A nanobody against an AbiEii/AbiGii family nucleotidyl transferase

An aspartate in a loop of the target places a negative charge beside a phenylalanine and a histidine, at the surface where this nanobody (VHH) is modelled to sit. The target is a nucleotidyl transferase AbiEii/AbiGii toxin family protein from an Actinomycetes bacterium, or possibly one domain of it. All structures and binding outcomes here come from computation, not measurement.

Target sequence: MKTSIAGEPWEELFDLAVGLIDHVSLNSKVEWSFGGGTVLMFRLNHRRSKDIDIFIADQQLLGMFSPRLHDYVHALTASYSEEVQAIKLQFPMGEIDFIVAESLTQTPFEKSEVRGRPVMLETPAEIIAKKLWHRGHLATGRDLFDLAAVAAHDPALLRGAKISMQKNAETFLYQCRVRERVIRAQYEAIDTLDFHLSYEDSMELARSMLSPLISSQ

Starting nanobody: QVQLQESGGGLVQAGGSLRLSCAASGTIRNINLMGWYRQAPGKERELVAGIYGQSYPYYADSVKGRFTISRDNAKNTVYLQMNSLKPEDTAVYYCAVRLRSLRRVGVLQIYWGQGTQVTVSS

Structure prediction before any mutation:
């Protein structure tokens, strides 16, 4: 049982996610993009990531991806959670999230092809902007790792995200300080690929990117 | 698609220095990592030093402070300056380039040089 080129968890989850989008698209116009940690993995090869994050512009379409409301979703999985702005579907190989969110940056995605499908892939700026904007007050080791990986790869990639990161820049750094033991444990448990940086050095990179935003408020 | 030409290996006394170079040619875009791996007899290939993204250097703990990686972007060439060499640094050193294609994501592409022998005598 080798998981060499084909059969990676994200590949199976991606095919399932796009299949659902295709089904909904038969009767609705679905504007969507592919983002989150797995797209950062495509761009940076920084850590292993498997979950599929699909961003939808239209709130009215979110329910179309609910296993509670639709048999075509329930047939794929009965294990899910439903939030005001997201539906999260659980599968043995990982999770598919359908998330309602607006673009936060001026260049939020780029055309690409994933597994033979045309896809709008979020840029590193958009991905980090969303992490800090929506979840910065709930800082995690993985969010720290992703921020540090983008900054180490090329800090210019974060230029378009500065306004969005400003919202929770102070809170993010505060959480990293007061919850250090938990965040460090999460950080050190990450299945890394090309990016290898200690927790301490990653915190220094994060401070260098976020602290100027606090003082400019 | 990518060709890697290594040079600079050889035999050196313990405490000595060597400088490895690796020139990359062909279709080179979206470099995630460019650097050096090594493999001693009977051991697994290990990452020694690399440049992550545009300019961020990484060093294995066993070589920190002794080895320095640098890149000449105009020539697509990476250099590994190896100082204070020890017999345990003896290995075949491989240049490696990892690329990502934004047009066809999910395809992992790593290119290897032919390897250059480094031998450190005591």

Numbering runs sequentially along each chain and follows no antibody scheme. At the start, the binder's CDR1 and CDR2 lie against target L44, A152 to D154, and the loop running from that aspartate, D194, to L197. CDR3 reaches target D194, N45, F42 and the strand residues E113, V114 and L121. Every swap is in the binder.

Combining N32R, Y56F and L108I produces far looser predicted binding than the starting design. Binder N32 originally rests on target L44 and hydrogen bonds to H153, binder Y56 lies against target A152 and L197, and binder L108 grazes target N45. The mutant cannot be placed reliably on the target, and the loss cannot be assigned to any one swap.

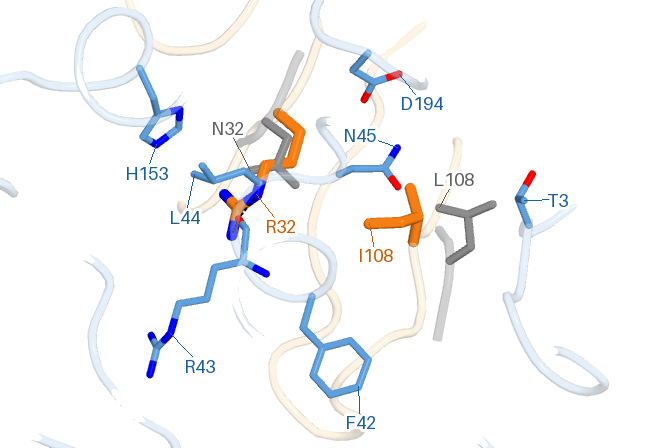
N32R and L108I are shown near target L44, N45, H153 and D194, with old side chains gray, new ones orange and target residues blue. In every panel, a dashed line is a polar contact in that particular model; the text follows the consensus of the predictions, so the two can differ.

Under L33R in CDR1, predicted binding is essentially unaffected. The arginine touches target D194 as the leucine does and adds a salt bridge. Hydrogen bonds also appear elsewhere, but binder Q54 loses its hold on target H153 and D154, so gains and losses may cancel. The leucine stays.

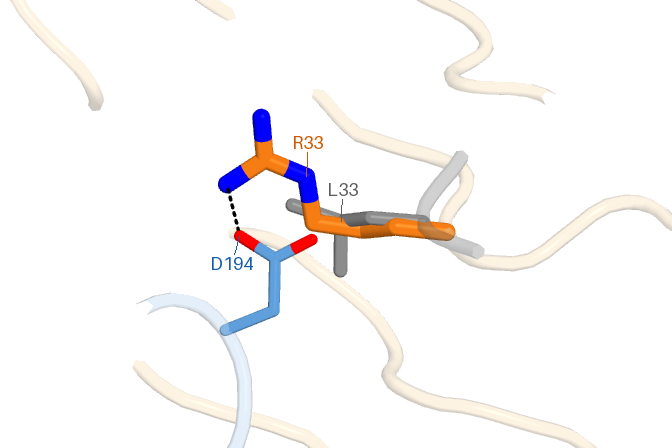
L33R is shown beside target D194.

Following Y58S in CDR2, the target is expected to be bound worse than by the starting design. The tyrosine lies against target H196, and with serine no dependable pose emerges. Trading that ring for a small polar group, with nothing else changed, probably removes useful packing. The swap is dropped.

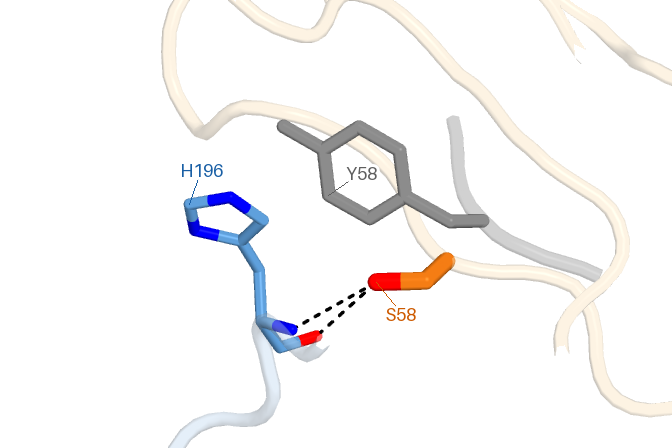
Y58S is shown beside target H196.

For the Q54P mutant, predicted affinity falls relative to the starting design. In CDR2, Q54 touches target D154 and makes a main-chain hydrogen bond with the backbone of H153. Proline restricts the backbone and has no amide hydrogen, which may upset this pairing, though the mutant's placement is too uncertain to tell. The glutamine stays.

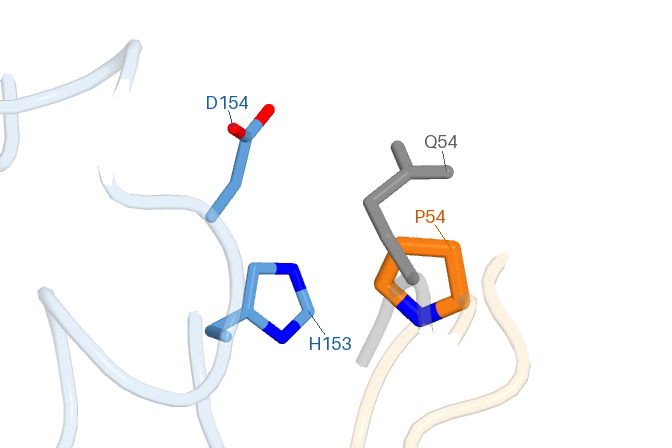
Q54P is shown with target H153 and D154.

If the binder is given V105L in CDR3, it is predicted to bind about as strongly. The valine sits among target F42, V114 and L121 and pairs with the backbone of E113. Leucine keeps only the F42 and L121 contacts, while binder N32 gains a hydrogen bond to the target L44 backbone and binder Y56 reaches target L205. The greasy patch seems to accept either side chain, and valine is retained.

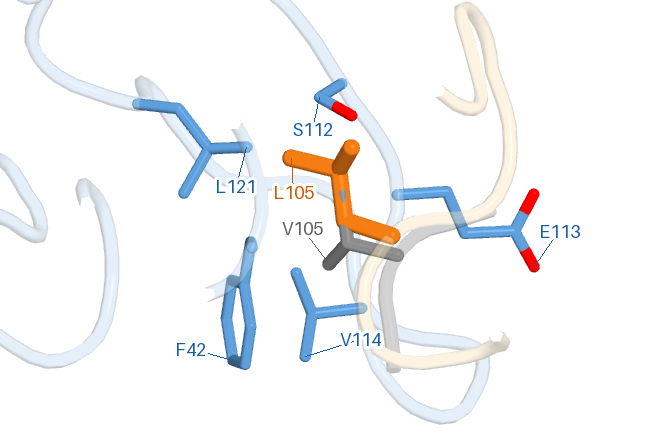
V105L is shown with target F42, E113, V114 and L121.

Y52S in CDR2, compared with the starting design, produces far looser predicted binding. The tyrosine nestles among target A152, H153, D194 and F195 and hydrogen bonds to the backbone of L44. Serine is presumably too short to span these separate stretches of chain, and the mutant has no trustworthy pose. It is discarded.

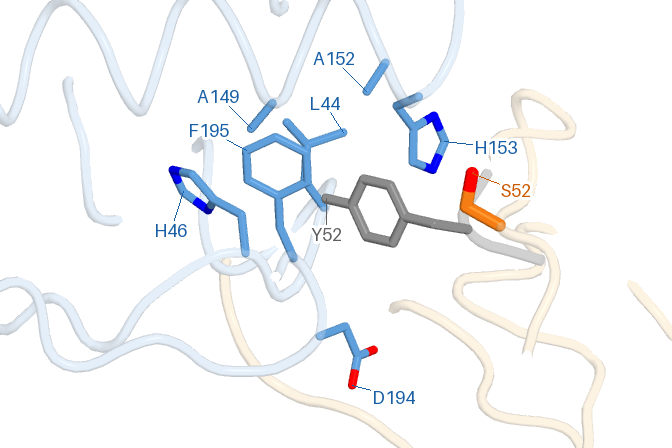
Y52S is laid onto the earlier design's pose, among target L44, A152, H153, D194 and F195.

Under R104Y, G106S and L108Y together, all in CDR3, modelled binding is about the same. Binder position 104 only brushes target E113 with either side chain. The serine rests on target W10, which the glycine scarcely reaches, and binder Y108 pairs its backbone with that of target T3. Binder V105 loses target V114, perhaps offsetting these gains. None of the swaps is kept.

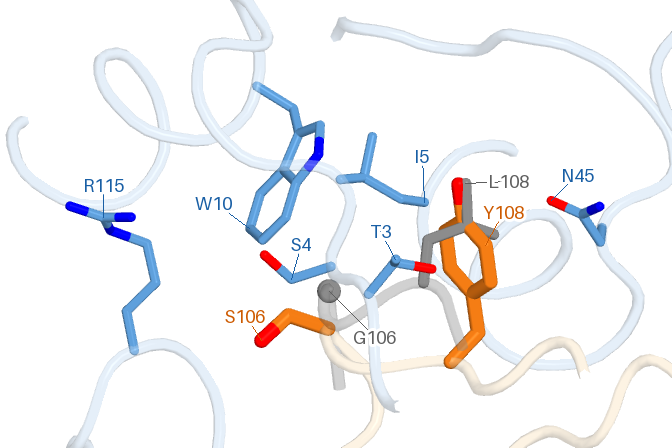
L108Y and G106S are shown with target T3, I5, W10 and N45.

Following N32R, Y56P and R104S, the target is predicted to be bound far worse than by the starting design, and no reliable pose is found. Binder R104 has little contact to lose, so suspicion falls on replacing N32, which bonds to target H153, or binder Y56, which covers target A152 and L197. Both mutants containing N32R fare badly, but neither isolates it.

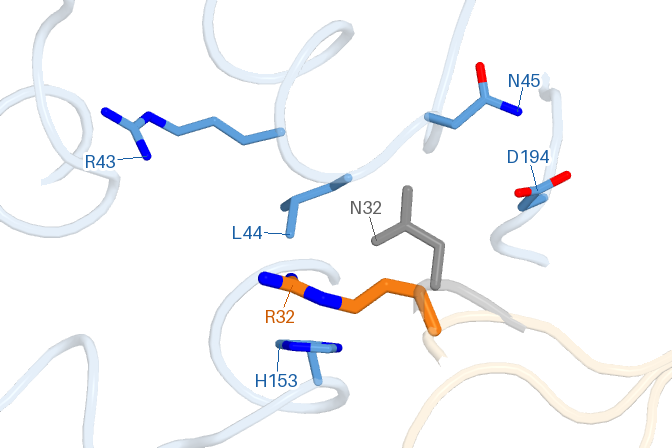
N32R is shown with target R43, L44, N45, H153 and D194.

For the R98K mutant, predicted affinity rises sharply over the starting design. The CDR3 arginine leans on target N45 and forms a salt bridge with D194. Lysine keeps the bridge and lies against D194 itself. Binder N32 trades its packing on target L44 for hydrogen bonds to that residue's backbone and to D194. Binder Y56 gains target L205, while binder L33 leaves the aspartate. The slimmer charged tip may let this polar cluster fit together better. This becomes the best design so far.

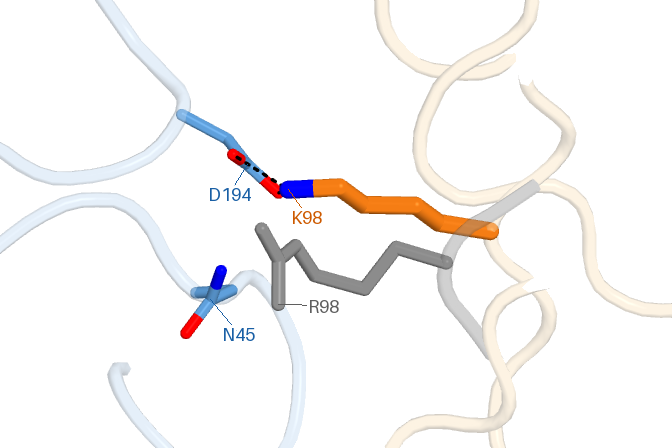
R98K is shown with target N45 and D194.

If Q109Y is added in CDR3, the binder is expected to hold the target more strongly. The glutamine only skims target K2 and T3, whereas the tyrosine lies against M1. A broad ring plausibly offers the methionine more nonpolar surface than an amide does. The swap is carried forward with R98K.

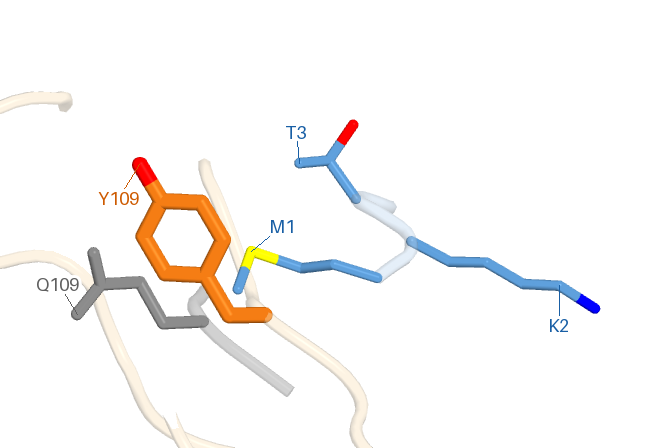
Q109Y is shown with target M1, K2 and T3.

N32L in CDR1, compared with the best design so far, produces looser predicted binding. The asparagine hydrogen bonds to target H153, D194 and the L44 backbone. Leucine is similar in size and settles against target L44 and N45, but its side chain cannot make those bonds, which likely explains the loss. The asparagine stays.

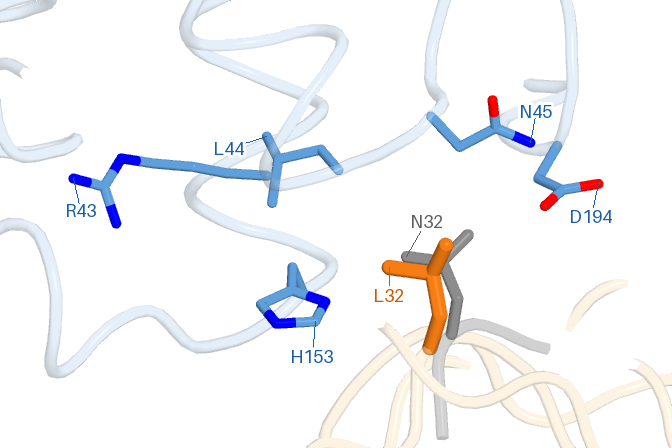
N32L is shown with target L44, N45, H153 and D194.

Under G106M in CDR3, predicted binding is little changed. Where glycine hardly meets the target, methionine reaches its I5, W10, F42 and V114. Binder R100 and R103 also gain contacts, while binder V105 loses target V114. The contacts do not explain why so much added packing brings no clear benefit, and the swap is not kept.

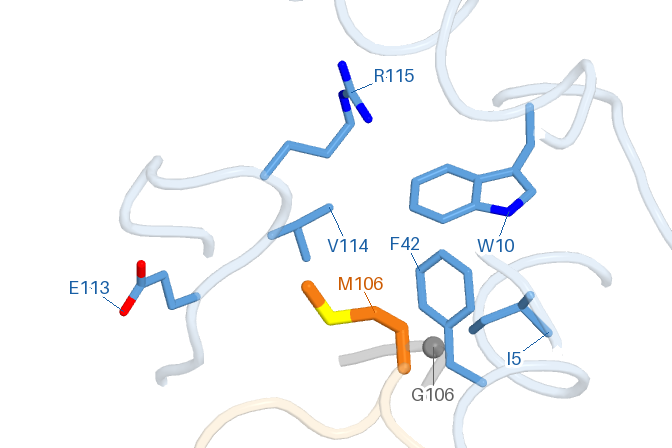
G106M is shown with target I5, W10, F42 and V114.

Following K98L, the target is expected to be bound far worse than by the best design so far. The lysine lies along target D194 and pairs with its charge, while the leucine mutant cannot be placed with confidence. Since arginine and lysine both form the salt bridge, losing the positive charge is the likely cause. The lysine stays.

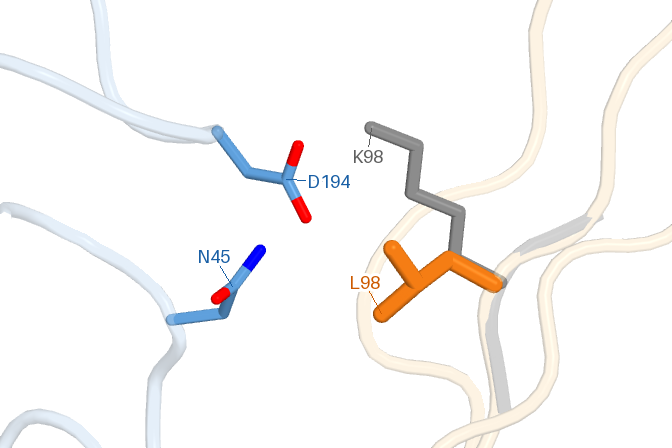
K98L is laid onto the earlier design's pose, beside target N45 and D194.

For the mutant combining Y58A, L108F and I110S, predicted affinity rises relative to the best design so far. In CDR3, L108 rests only on target N45, whereas phenylalanine also covers F42 and L44 and makes a main-chain hydrogen bond with T3. Binder I110 grazes the target's first residues, whereas serine pairs with the M1 backbone and hydrogen bonds to T3. In CDR2, alanine gives up most of the contact with target H196, and binder Y52 gains target A149. The CDR3 gains may outweigh the lost ring, but no swap is tested alone. All three are carried forward.

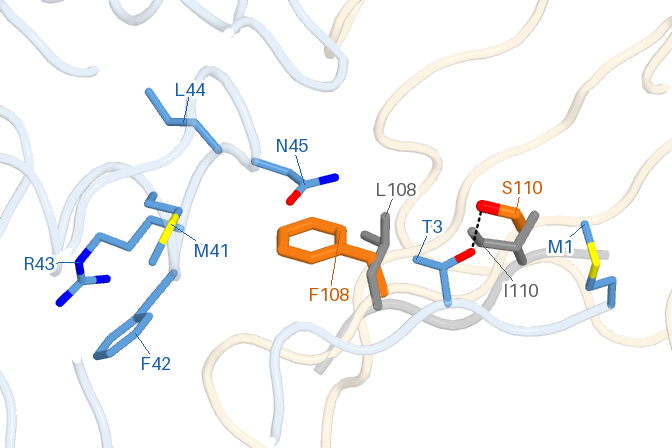
L108F and I110S are shown with target M1, T3, F42, L44 and N45.

If this updated binder is given N32L, it is predicted to bind far less strongly. Leucine touches target L44 and D194 but again forfeits the asparagine's hydrogen bonds. Binder F108 also comes away from target F42 and L44, and binder Y52 from target A149, which may explain the larger penalty despite a new backbone bond between binder G106 and target I5. The swap is dropped.

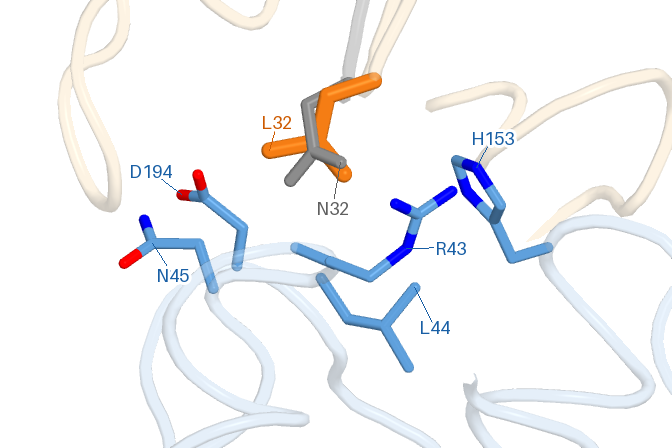
N32L is shown with target R43, L44, N45, H153 and D194.

Y52T, compared with the best design so far, produces looser predicted binding. Of the tyrosine's target partners, L44, A149, A152, H153, D194 and F195, threonine keeps only F195. Some packing is gained on target D194 and H196, but binder Q54 loses its backbone bond to target H153, and the binder's framework K64 loses a salt bridge to target D201. As with serine, a small hydroxyl side chain seems unable to stand in for the ring. The tyrosine stays.

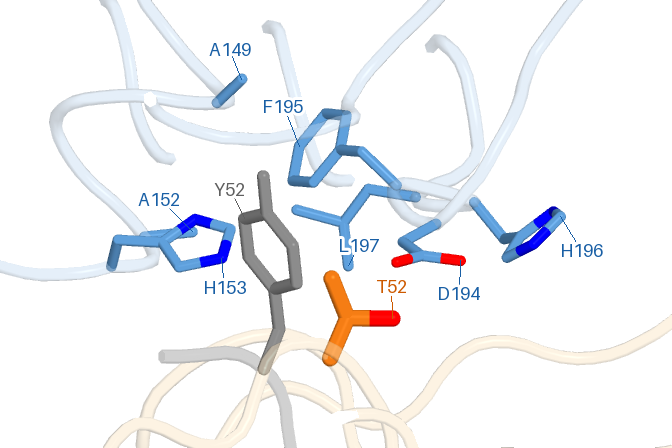
Y52T is shown with target A149, A152, H153, D194 and F195.

The best design overall carries Y58A, R98K, L108F, Q109Y and I110S. It is predicted to bind far better than the start, and its interface is modelled with confidence.

Final nanobody: QVQLQESGGGLVQAGGSLRLSCAASGTIRNINLMGWYRQAPGKERELVAGIYGQSYPAYADSVKGRFTISRDNAKNTVYLQMNSLKPEDTAVYYCAVKLRSLRRVGVFYSYWGQGTQVTVSS

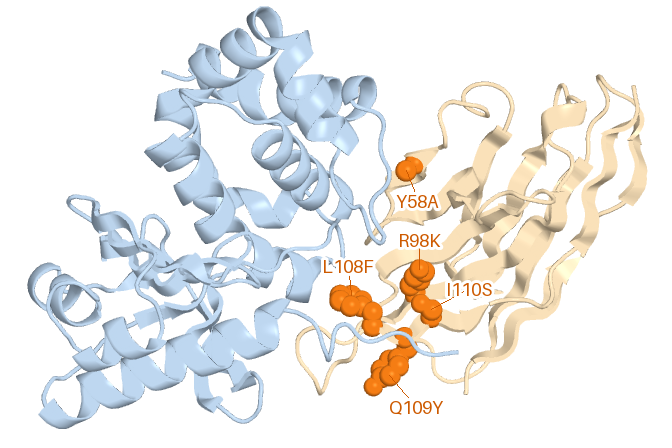
The whole final complex is shown with the target pale blue, the binder pale orange and the side chains that differ from the start as orange spheres.

The predictions favor a binder that surrounds target D194 with three kinds of side chain. Binder position 98 needs a positive charge, with lysine much preferred to arginine. Position 32 suits a compact hydrogen-bonding residue, asparagine, that links target H153, D194 and the L44 backbone. Binder position 52 needs a large ring, tyrosine, spanning the target's helix at A149 to H153 and its loop at D194 and F195. Nearby, the backbone of binder Q54 pairs with target H153, and binder Y56 covers target A152, L197 and L205.

Along CDR3, the predictions favor valine or leucine at 105 against target F42 and L121, and tyrosine at binder position 109 against the target's N-terminus. Binder F108 and S110 are favored as a set with A58. The changes to avoid in the binder are leucine at 32 or 98, small side chains at 52, proline at 54, serine alone at 58, and the combinations of arginine at 32 with a replaced Y56. Extra contacts from binder positions 33 and 106 bring no clear predicted gain.